The target is an ATP-binding protein from Cyanobacteriota. Its site combines a helical face, where hydrophobic side chains lie among charged and polar ones, with a neighbouring stretch of strand and loop.

Target sequence: MLQQDHLTVCSDLAVLTQVQTWFEQFCSRSVQRFSWPENQLYKLNLALAEGFTNAVRHAHQELPPETVIEIDLFLWEDRLEIQIWDQGKPFNPEVLEEPKLGTLRQGGYGWFLLRRLADRVVYERQGVKNCLLIVKYLLPQSPLPDQGPG

Starting design, a 72-residue minibinder: MVSDELYERFQKVFKEKFGPQSKNLRYSLIKDGDDIIIQVLLNGKNHFIIVESLEHIENPEETTDEIKEMVQ

In silico complex, binder last:
């Protein structure tokens, strides 16, 4: 494990910018050591936003707004992990919506969108809390394949 | 796939028509293969829109007007 951080916030979408800025700062500290694909950090930031929004609007829907959400970030040599901990009722997202085909759509993308933005997404109960795990594998730098005798 | 030039033109028009970000309006756009994925946070509501057709992507002014109606 190369890097980790933890953030505790209230269940309020007003802090979403703070959460996303914190994530960006965490990632910027690792840029000097690893080559991050530019688009992958943006995808993970959107996945974080969707996961946090689900915790506030769905998992904590019937809970006081002071009920905290805890977020852990872990950087490994081959991947980044985001964990979003909520205090809501147990929920099984695997039975959710089919992907939409076509043109222009709003909403209904929750689990599908997370799985499109990240390589692995798991949501399960752990004790009295639920954990949303979002994983993105990082491509290591390697020599170009056409440098050998062809 | 959506070219970088087509995406950048879409993004520019989108930002121009939605206006500057504020406490009550934030947004992000990314290019993802043949699509543009858009997050709009408006008045405490988080919206994701996927723009999947080349017709919509090539007509950003009209597409942005449709998105503005959807997120009200």
């Amino acid at each position: 494990m190369l890097q980790q951080d933890h953030l505790t916030v209230c269940s309020d979408l007003a802090v979403l910018t703070q959460v996303q800025t914190w994530f960006e700062q965490f990632c910027s500290r690792s840029v000097q050591r690893f080559s991050w694909p530019e688009n992958q950090l943006y995808k993970l930031n959107l996945a974080l936003a969707e996961g946090f929004t689900n915790a506030v609007r769905h998992a904590h829907q019937e809970l006081p707004p002071e009920t905290v959400i805890e977020i852990d970030l872990f950087l490994w040599e081959d991947r980044l992990e985001i964990q979003i901990w909520d205090q809501g009722k147990p929920f099984n997202p695997e039975v959710l919506e089919e992907p939409k085909l076509g043109t222009l759509r709003q909403g209904g993308y929750g689990w599908f969108l997370l799985r499109r933005l990240a390589d692995r997404v798991v949501y399960e109960r752990q004790g009295v809390k639920n954990c949303l795990l979002i994983v993105k594998y990082l491509l290591p730098q390697s020599p170009l394949p056409d440098q050998g005798p062809g | 796939m959506v070219s970088d030039e087509l995406y950048e033109r879409f993004q520019k028009v989108f930002k121009e028509k939605f206006g500057p970000q504020s406490k009550n309006l934030r947004y992000s756009l990314i290019k993802d293969g043949d699509d543009i994925i858009i997050q709009v946070l408006l008045n405490g509501k988080n919206h994701f829109i996927i723009v999947e057709s080349l017709e919509h992507i090539e007509n950003p002014e009209e597409t942005t007007d449709e998105i503005k109606e959807m997120v009200q």

The target's helical face includes Y42, K43, L46, L113 and R116, and its strand runs from L104 to Q106. The binder meets them with three strands, a loop and parts of two helices. All structures and changes in binding described here are computational predictions, unconfirmed by measurement. Each design is made from the running best, initially the starting design.

The prediction is that F48M strengthens binding, and this design becomes the running best. In the binder's third strand, F48 rests against the target's L46, E50 and L113. Methionine keeps the leucine contacts and the backbone hydrogen bond to target G107 but no longer touches E50, while the binder's I50 gains a backbone hydrogen bond to target Y109. A flexible hydrophobic chain may fit here more comfortably than a rigid ring.

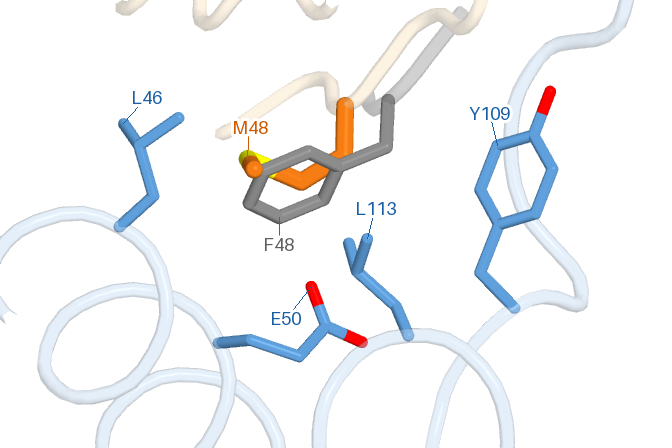
F48M, with the old side chain in gray, the new one in orange, and target residues L46, E50, Y109 and L113 in blue. The close-ups each come from a single predicted structure, whose polar contacts are dashed; the discussion ignores those that don't recur across predictions.

Under I30A and Q39N, the interface is predicted to become far weaker, so neither is kept. The binder's I30, in the first strand, lies against target Y42, K43 and L46, and its Q39, in the second, touches L46 and hydrogen-bonds to target Q20. The edited binder cannot be placed reliably. Asparagine may be too short to reach Q20, but this design cannot separate the two edits.

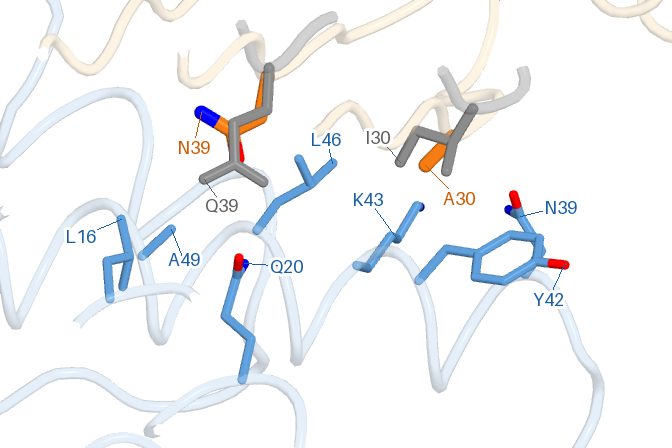
I30A and Q39N, with target residues including Q20, Y42, K43 and L46.

When D32P and E66F are applied, modelled binding weakens sharply, and the running best stands. The binder's D32, in the first strand, forms salt bridges with target K43 and R116, while its E66, in the third helix, leans on target L104. No dependable arrangement emerges afterwards. Proline removes a charge and restricts the backbone, and phenylalanine replaces an acid with a bulky ring; either could be responsible.

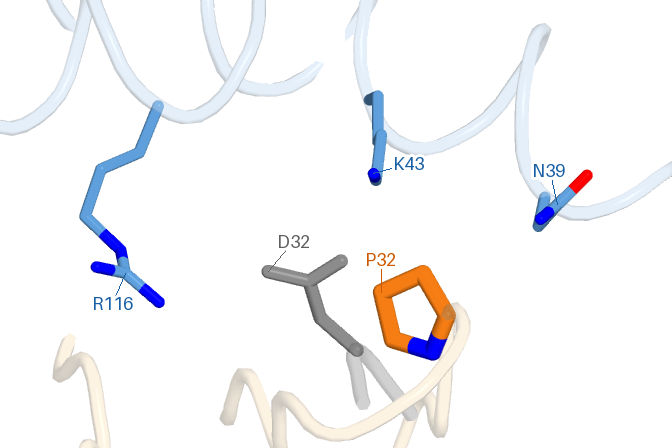
D32P, with the target's N39, K43 and R116.

Versus the running best, H47Y is predicted to bind about equally well, and it is not carried forward. This third-strand histidine hydrogen-bonds to target Q106, whereas tyrosine simply rests against it. The binder's S53 picks up contact with target G102, and its I50 loses the bond to Y109. The gains and losses may roughly cancel.

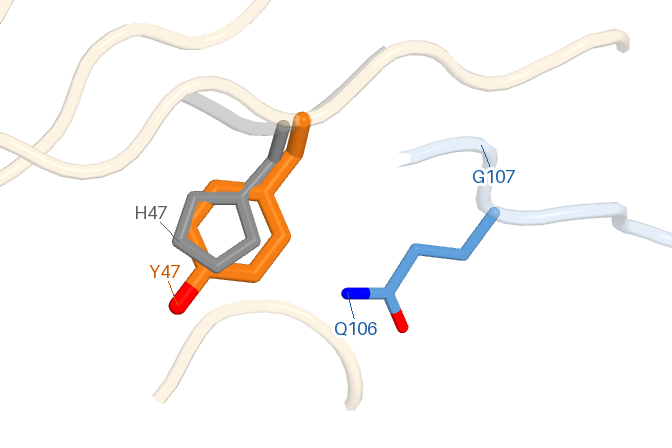
H47Y, with the target's Q106 and G107.

The expectation is that K31H with H56L greatly weakens binding, so both are dropped. Binder position 31, in the first strand, only grazes the target with either side chain. In the second helix, H56 sits against target T103 and L104, where leucine finds no lasting contact. Despite some gains elsewhere, the binder also loses hydrogen bonds from N46 to target R57 and from E52 to target G102. A loosened hold around the target's strand is a plausible cause, though neither edit is tested alone.

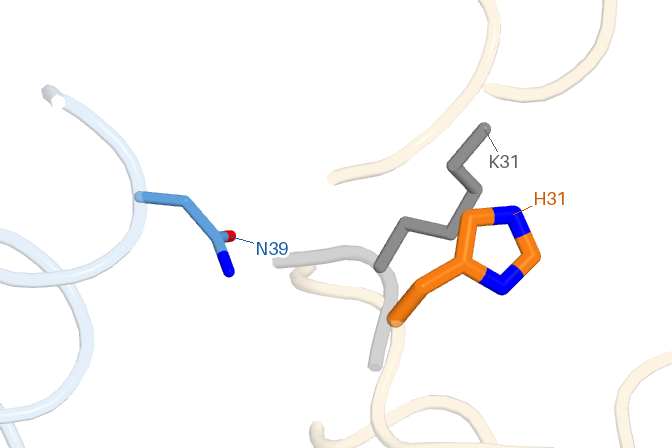
K31H, with the target's N39.

Under D32Q, the computed interface becomes far weaker, and aspartate stays. Glutamine is polar but neutral, so it cannot reproduce the salt bridges to target K43 and R116, and the binder has no well-defined placement. Because this edit comes alone, it suggests that a negative charge between these basic residues helps anchor the binder.

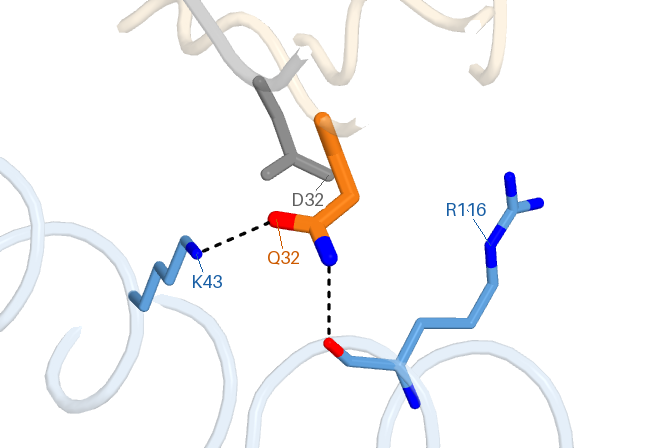
D32Q, with the target's K43 and R116.

When D35V is applied, predicted binding persists nearly unchanged, and the running best stays. In the binder's second strand, D35 both touches target R116 and forms a salt bridge with it. Valine keeps only the packing, and the binder's I50 loses a backbone hydrogen bond to target R105. This charge seems dispensable, perhaps because D32 already pairs with the same arginine.

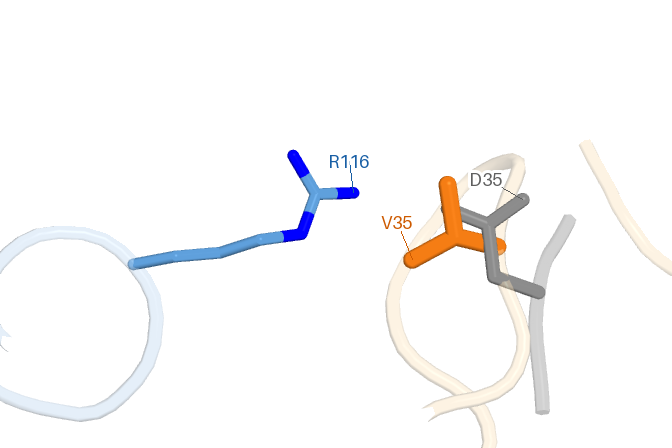
D35V, with the target's R116.

Versus the running best, I49Y is expected to bind worse, so it is set aside. Isoleucine in the binder's third strand touches target L104 and Q106, while tyrosine shifts to R105 and Q106. The binder's V51 also loses L104, its M70 loses R105, and its N46 loses the bond to R57. The larger ring probably disturbs how the target's strand settles against the binder.

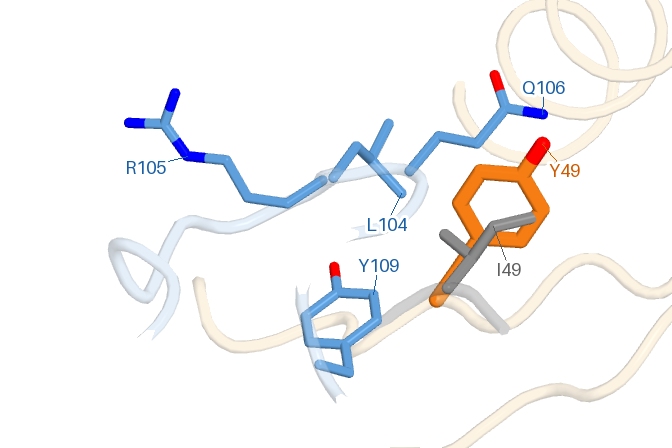
I49Y, with the target's L104, R105, Q106 and Y109.

The prediction is that E52D with E66N leaves binding about the same, and neither is kept. In a binder loop, the shorter D52 still hydrogen-bonds to the backbone of target G102 but gives up the packing and backbone bond that E52 makes with T103. N66 only brushes target L104, and the binder's I50 and V51 lose contacts with R105 and L104, respectively. The contacts do not explain why these losses cost so little.

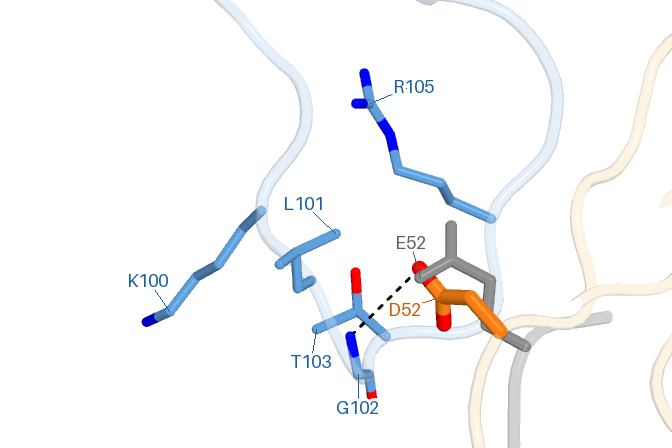
E52D, with target residues including G102, T103 and R105.

Under I30A and T63I, the interface is predicted to become stronger, and both join F48M in the running best. Alanine keeps contact with target Y42 and K43 but no longer reaches L46. In the third helix, T63 skims target L104, and I63 has no consistent contact in this model. Meanwhile the binder's I37 gains target L117, and its I50 loses the bond to Y109. A smaller residue at 30 might let the sheet settle differently, or isoleucine might steady the helix, so the credit belongs to the pair. Alanine is evidently tolerable, which casts suspicion on Q39N in the earlier pairing.

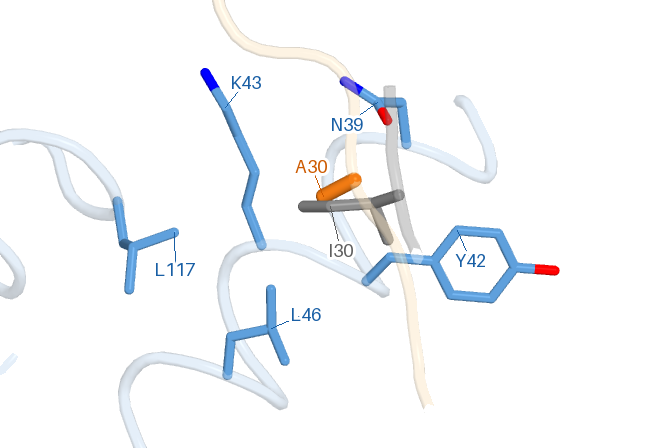
I30A, with the target's N39, Y42, K43, L46 and L117.

When D35E and N46I are applied, binding is expected to weaken greatly, and both are discarded. Glutamate at 35 preserves the salt bridge to target R116. In the third strand, N46 touches target L16 and hydrogen-bonds to T53; isoleucine touches both but cannot make that bond. The binder also loses the salt bridge from R26 to target E24 and the contact of L41 with L16. Losing the polar group at 46 is a reasonable suspect, although the edits are not separated.

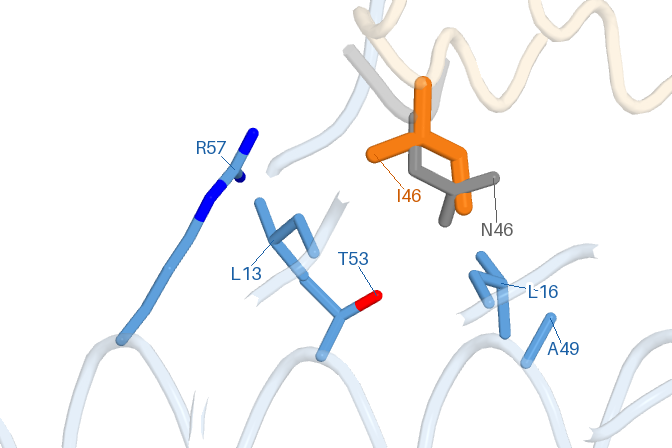
N46I, with the target's L13, L16, A49, T53 and R57.

Versus the running best, which now includes A30 and I63, H47Y again binds about equally well in the prediction, and histidine stays. This time tyrosine gives up the hydrogen bond to target Q106 without making a stable contact of its own, and the binder's M70 loses its backbone bond to Q106. These bonds appear to contribute little overall.

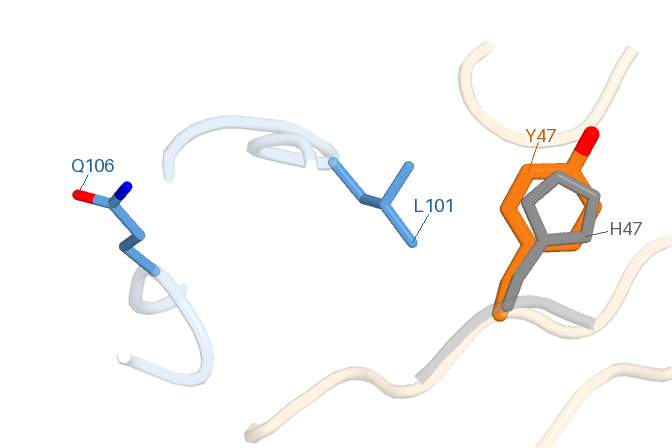
H47Y, with the target's L101 and Q106.

The expectation is that S28V strengthens binding, and it enters the running best. Serine in the binder's first strand scarcely reaches target L46, whereas valine nestles against Y42, N45 and L46. Its branched, nonpolar side chain suits a strand and probably covers this largely hydrophobic patch better, outweighing the lost contact between the binder's I50 and target Y109.

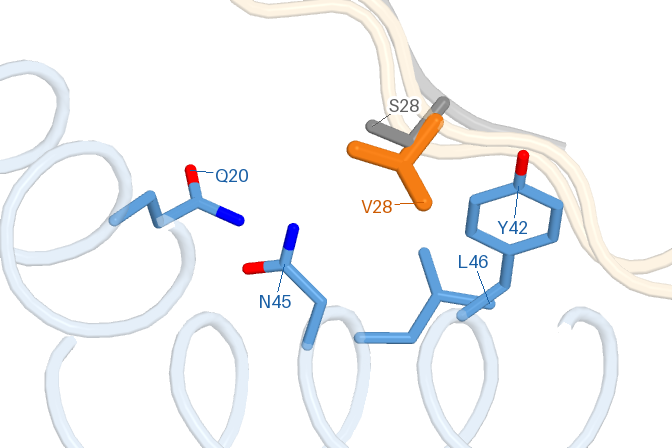
S28V, with the target's Q20, Y42, N45 and L46.

Under A30K and I63G, the modelled interface becomes far weaker, so neither is kept. In the running best, A30 sits against target Y42 and K43, and I63 now touches target L104. The edited binder yields no trustworthy placement, so any explanation rests on general chemistry. Lysine brings length and positive charge next to K43, while glycine removes a packing side chain and tends to destabilize helices.

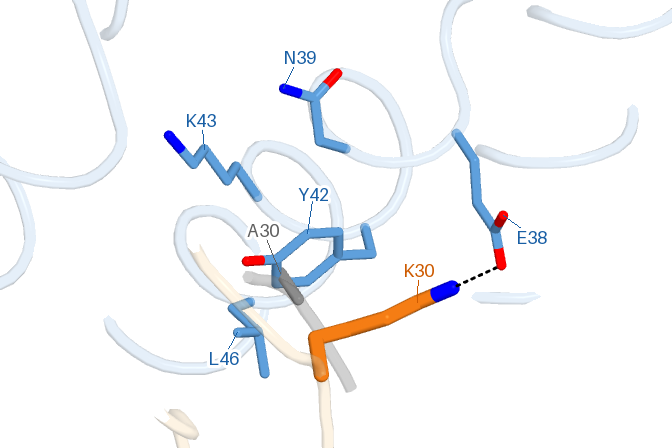
A30K, with the target's E38, N39, Y42, K43 and L46.

When D35P is applied, predicted binding weakens severely, and aspartate stays. Proline touches target R116 without a salt bridge, but so does the harmless valine, so charge alone is an unlikely cause. Although the binder's D34 gains a salt bridge to target K43, its R26, V28 and A30 lose contact with target T17, N45 and Y42, respectively. Proline probably distorts the backbone and displaces the neighbouring first strand.

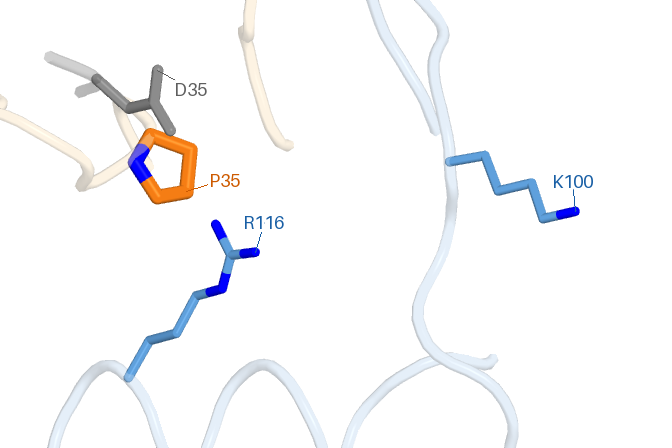
D35P, with the target's K100 and R116.

Versus the running best, D32Q with N46Y is predicted to bind worse, and the pair is not adopted. Q32 replaces the salt bridges with hydrogen bonds to target K43 and the backbone of R116. Y46 trades the hydrogen bond to target T53 for bonding to E50 and spreads across L16, A49, T53 and R57. Elsewhere, the binder's L41 loses target T17 and its E66 loses L104. The setback is milder than with D32Q alone, so tyrosine may compensate in part, but the running best has also changed between the two comparisons.

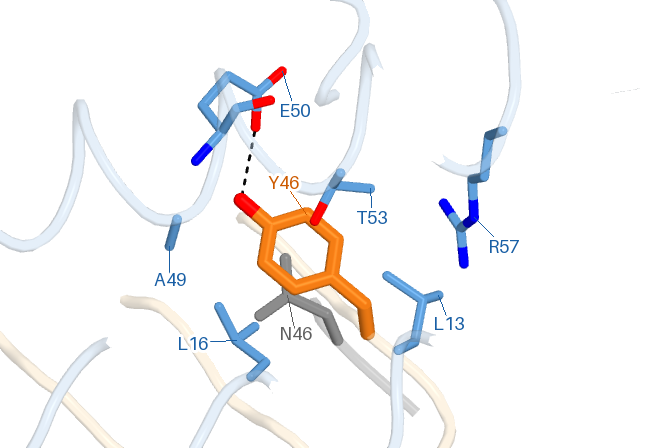
N46Y, with the target's L13, L16, A49, E50, T53 and R57.

The best design overall carries S28V, A30 from I30A, F48M and T63I. It is predicted to bind far better than the starting design, and its interface is modelled with confidence.

Final sequence: MVSDELYERFQKVFKEKFGPQSKNLRYVLAKDGDDIIIQVLLNGKNHMIIVESLEHIENPEEITDEIKEMVQ

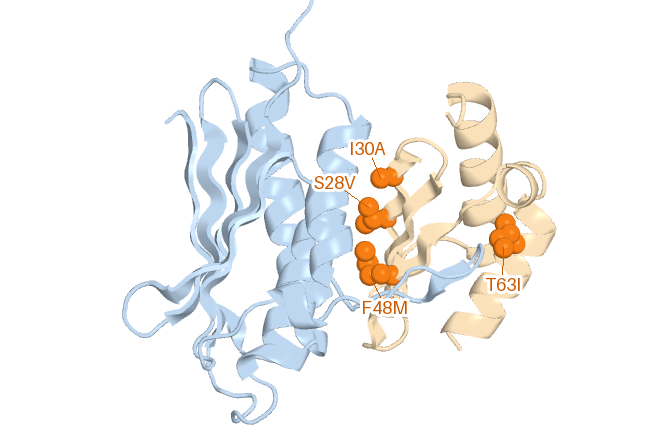
The whole final complex, with the target in pale blue, the binder in pale orange, and side chains that differ from the start as orange spheres.

Against this target, the predictions favor modestly sized nonpolar side chains on the helical face. Valine at binder position 28 and methionine at 48 each help as single edits, and together with I37 they cover the target's Y42, L46, L113 and L117. Alanine at 30 is favored in combination with isoleucine at 63. Among the polar contacts, the clearest preference is for aspartate at binder position 32, paired with target K43 and R116. The binder's Q39 and N46, which hydrogen-bond to target Q20 and T53, look worth keeping, though that evidence comes from paired edits.

Along the target's strand and its flanking loops, the favored design makes backbone hydrogen bonds from binder positions 48, 50 and 52, sets H56 against target T103, and covers target L104 with its third helix. There is latitude for valine at binder position 35, tyrosine at 47, and the shorter pair D52 and N66. The predictions argue against neutralizing D32, placing proline at 35, or putting a bulky tyrosine at 49. They also disfavor the pairs D32P with E66F, K31H with H56L, and A30K with I63G, without showing how the harm divides within each.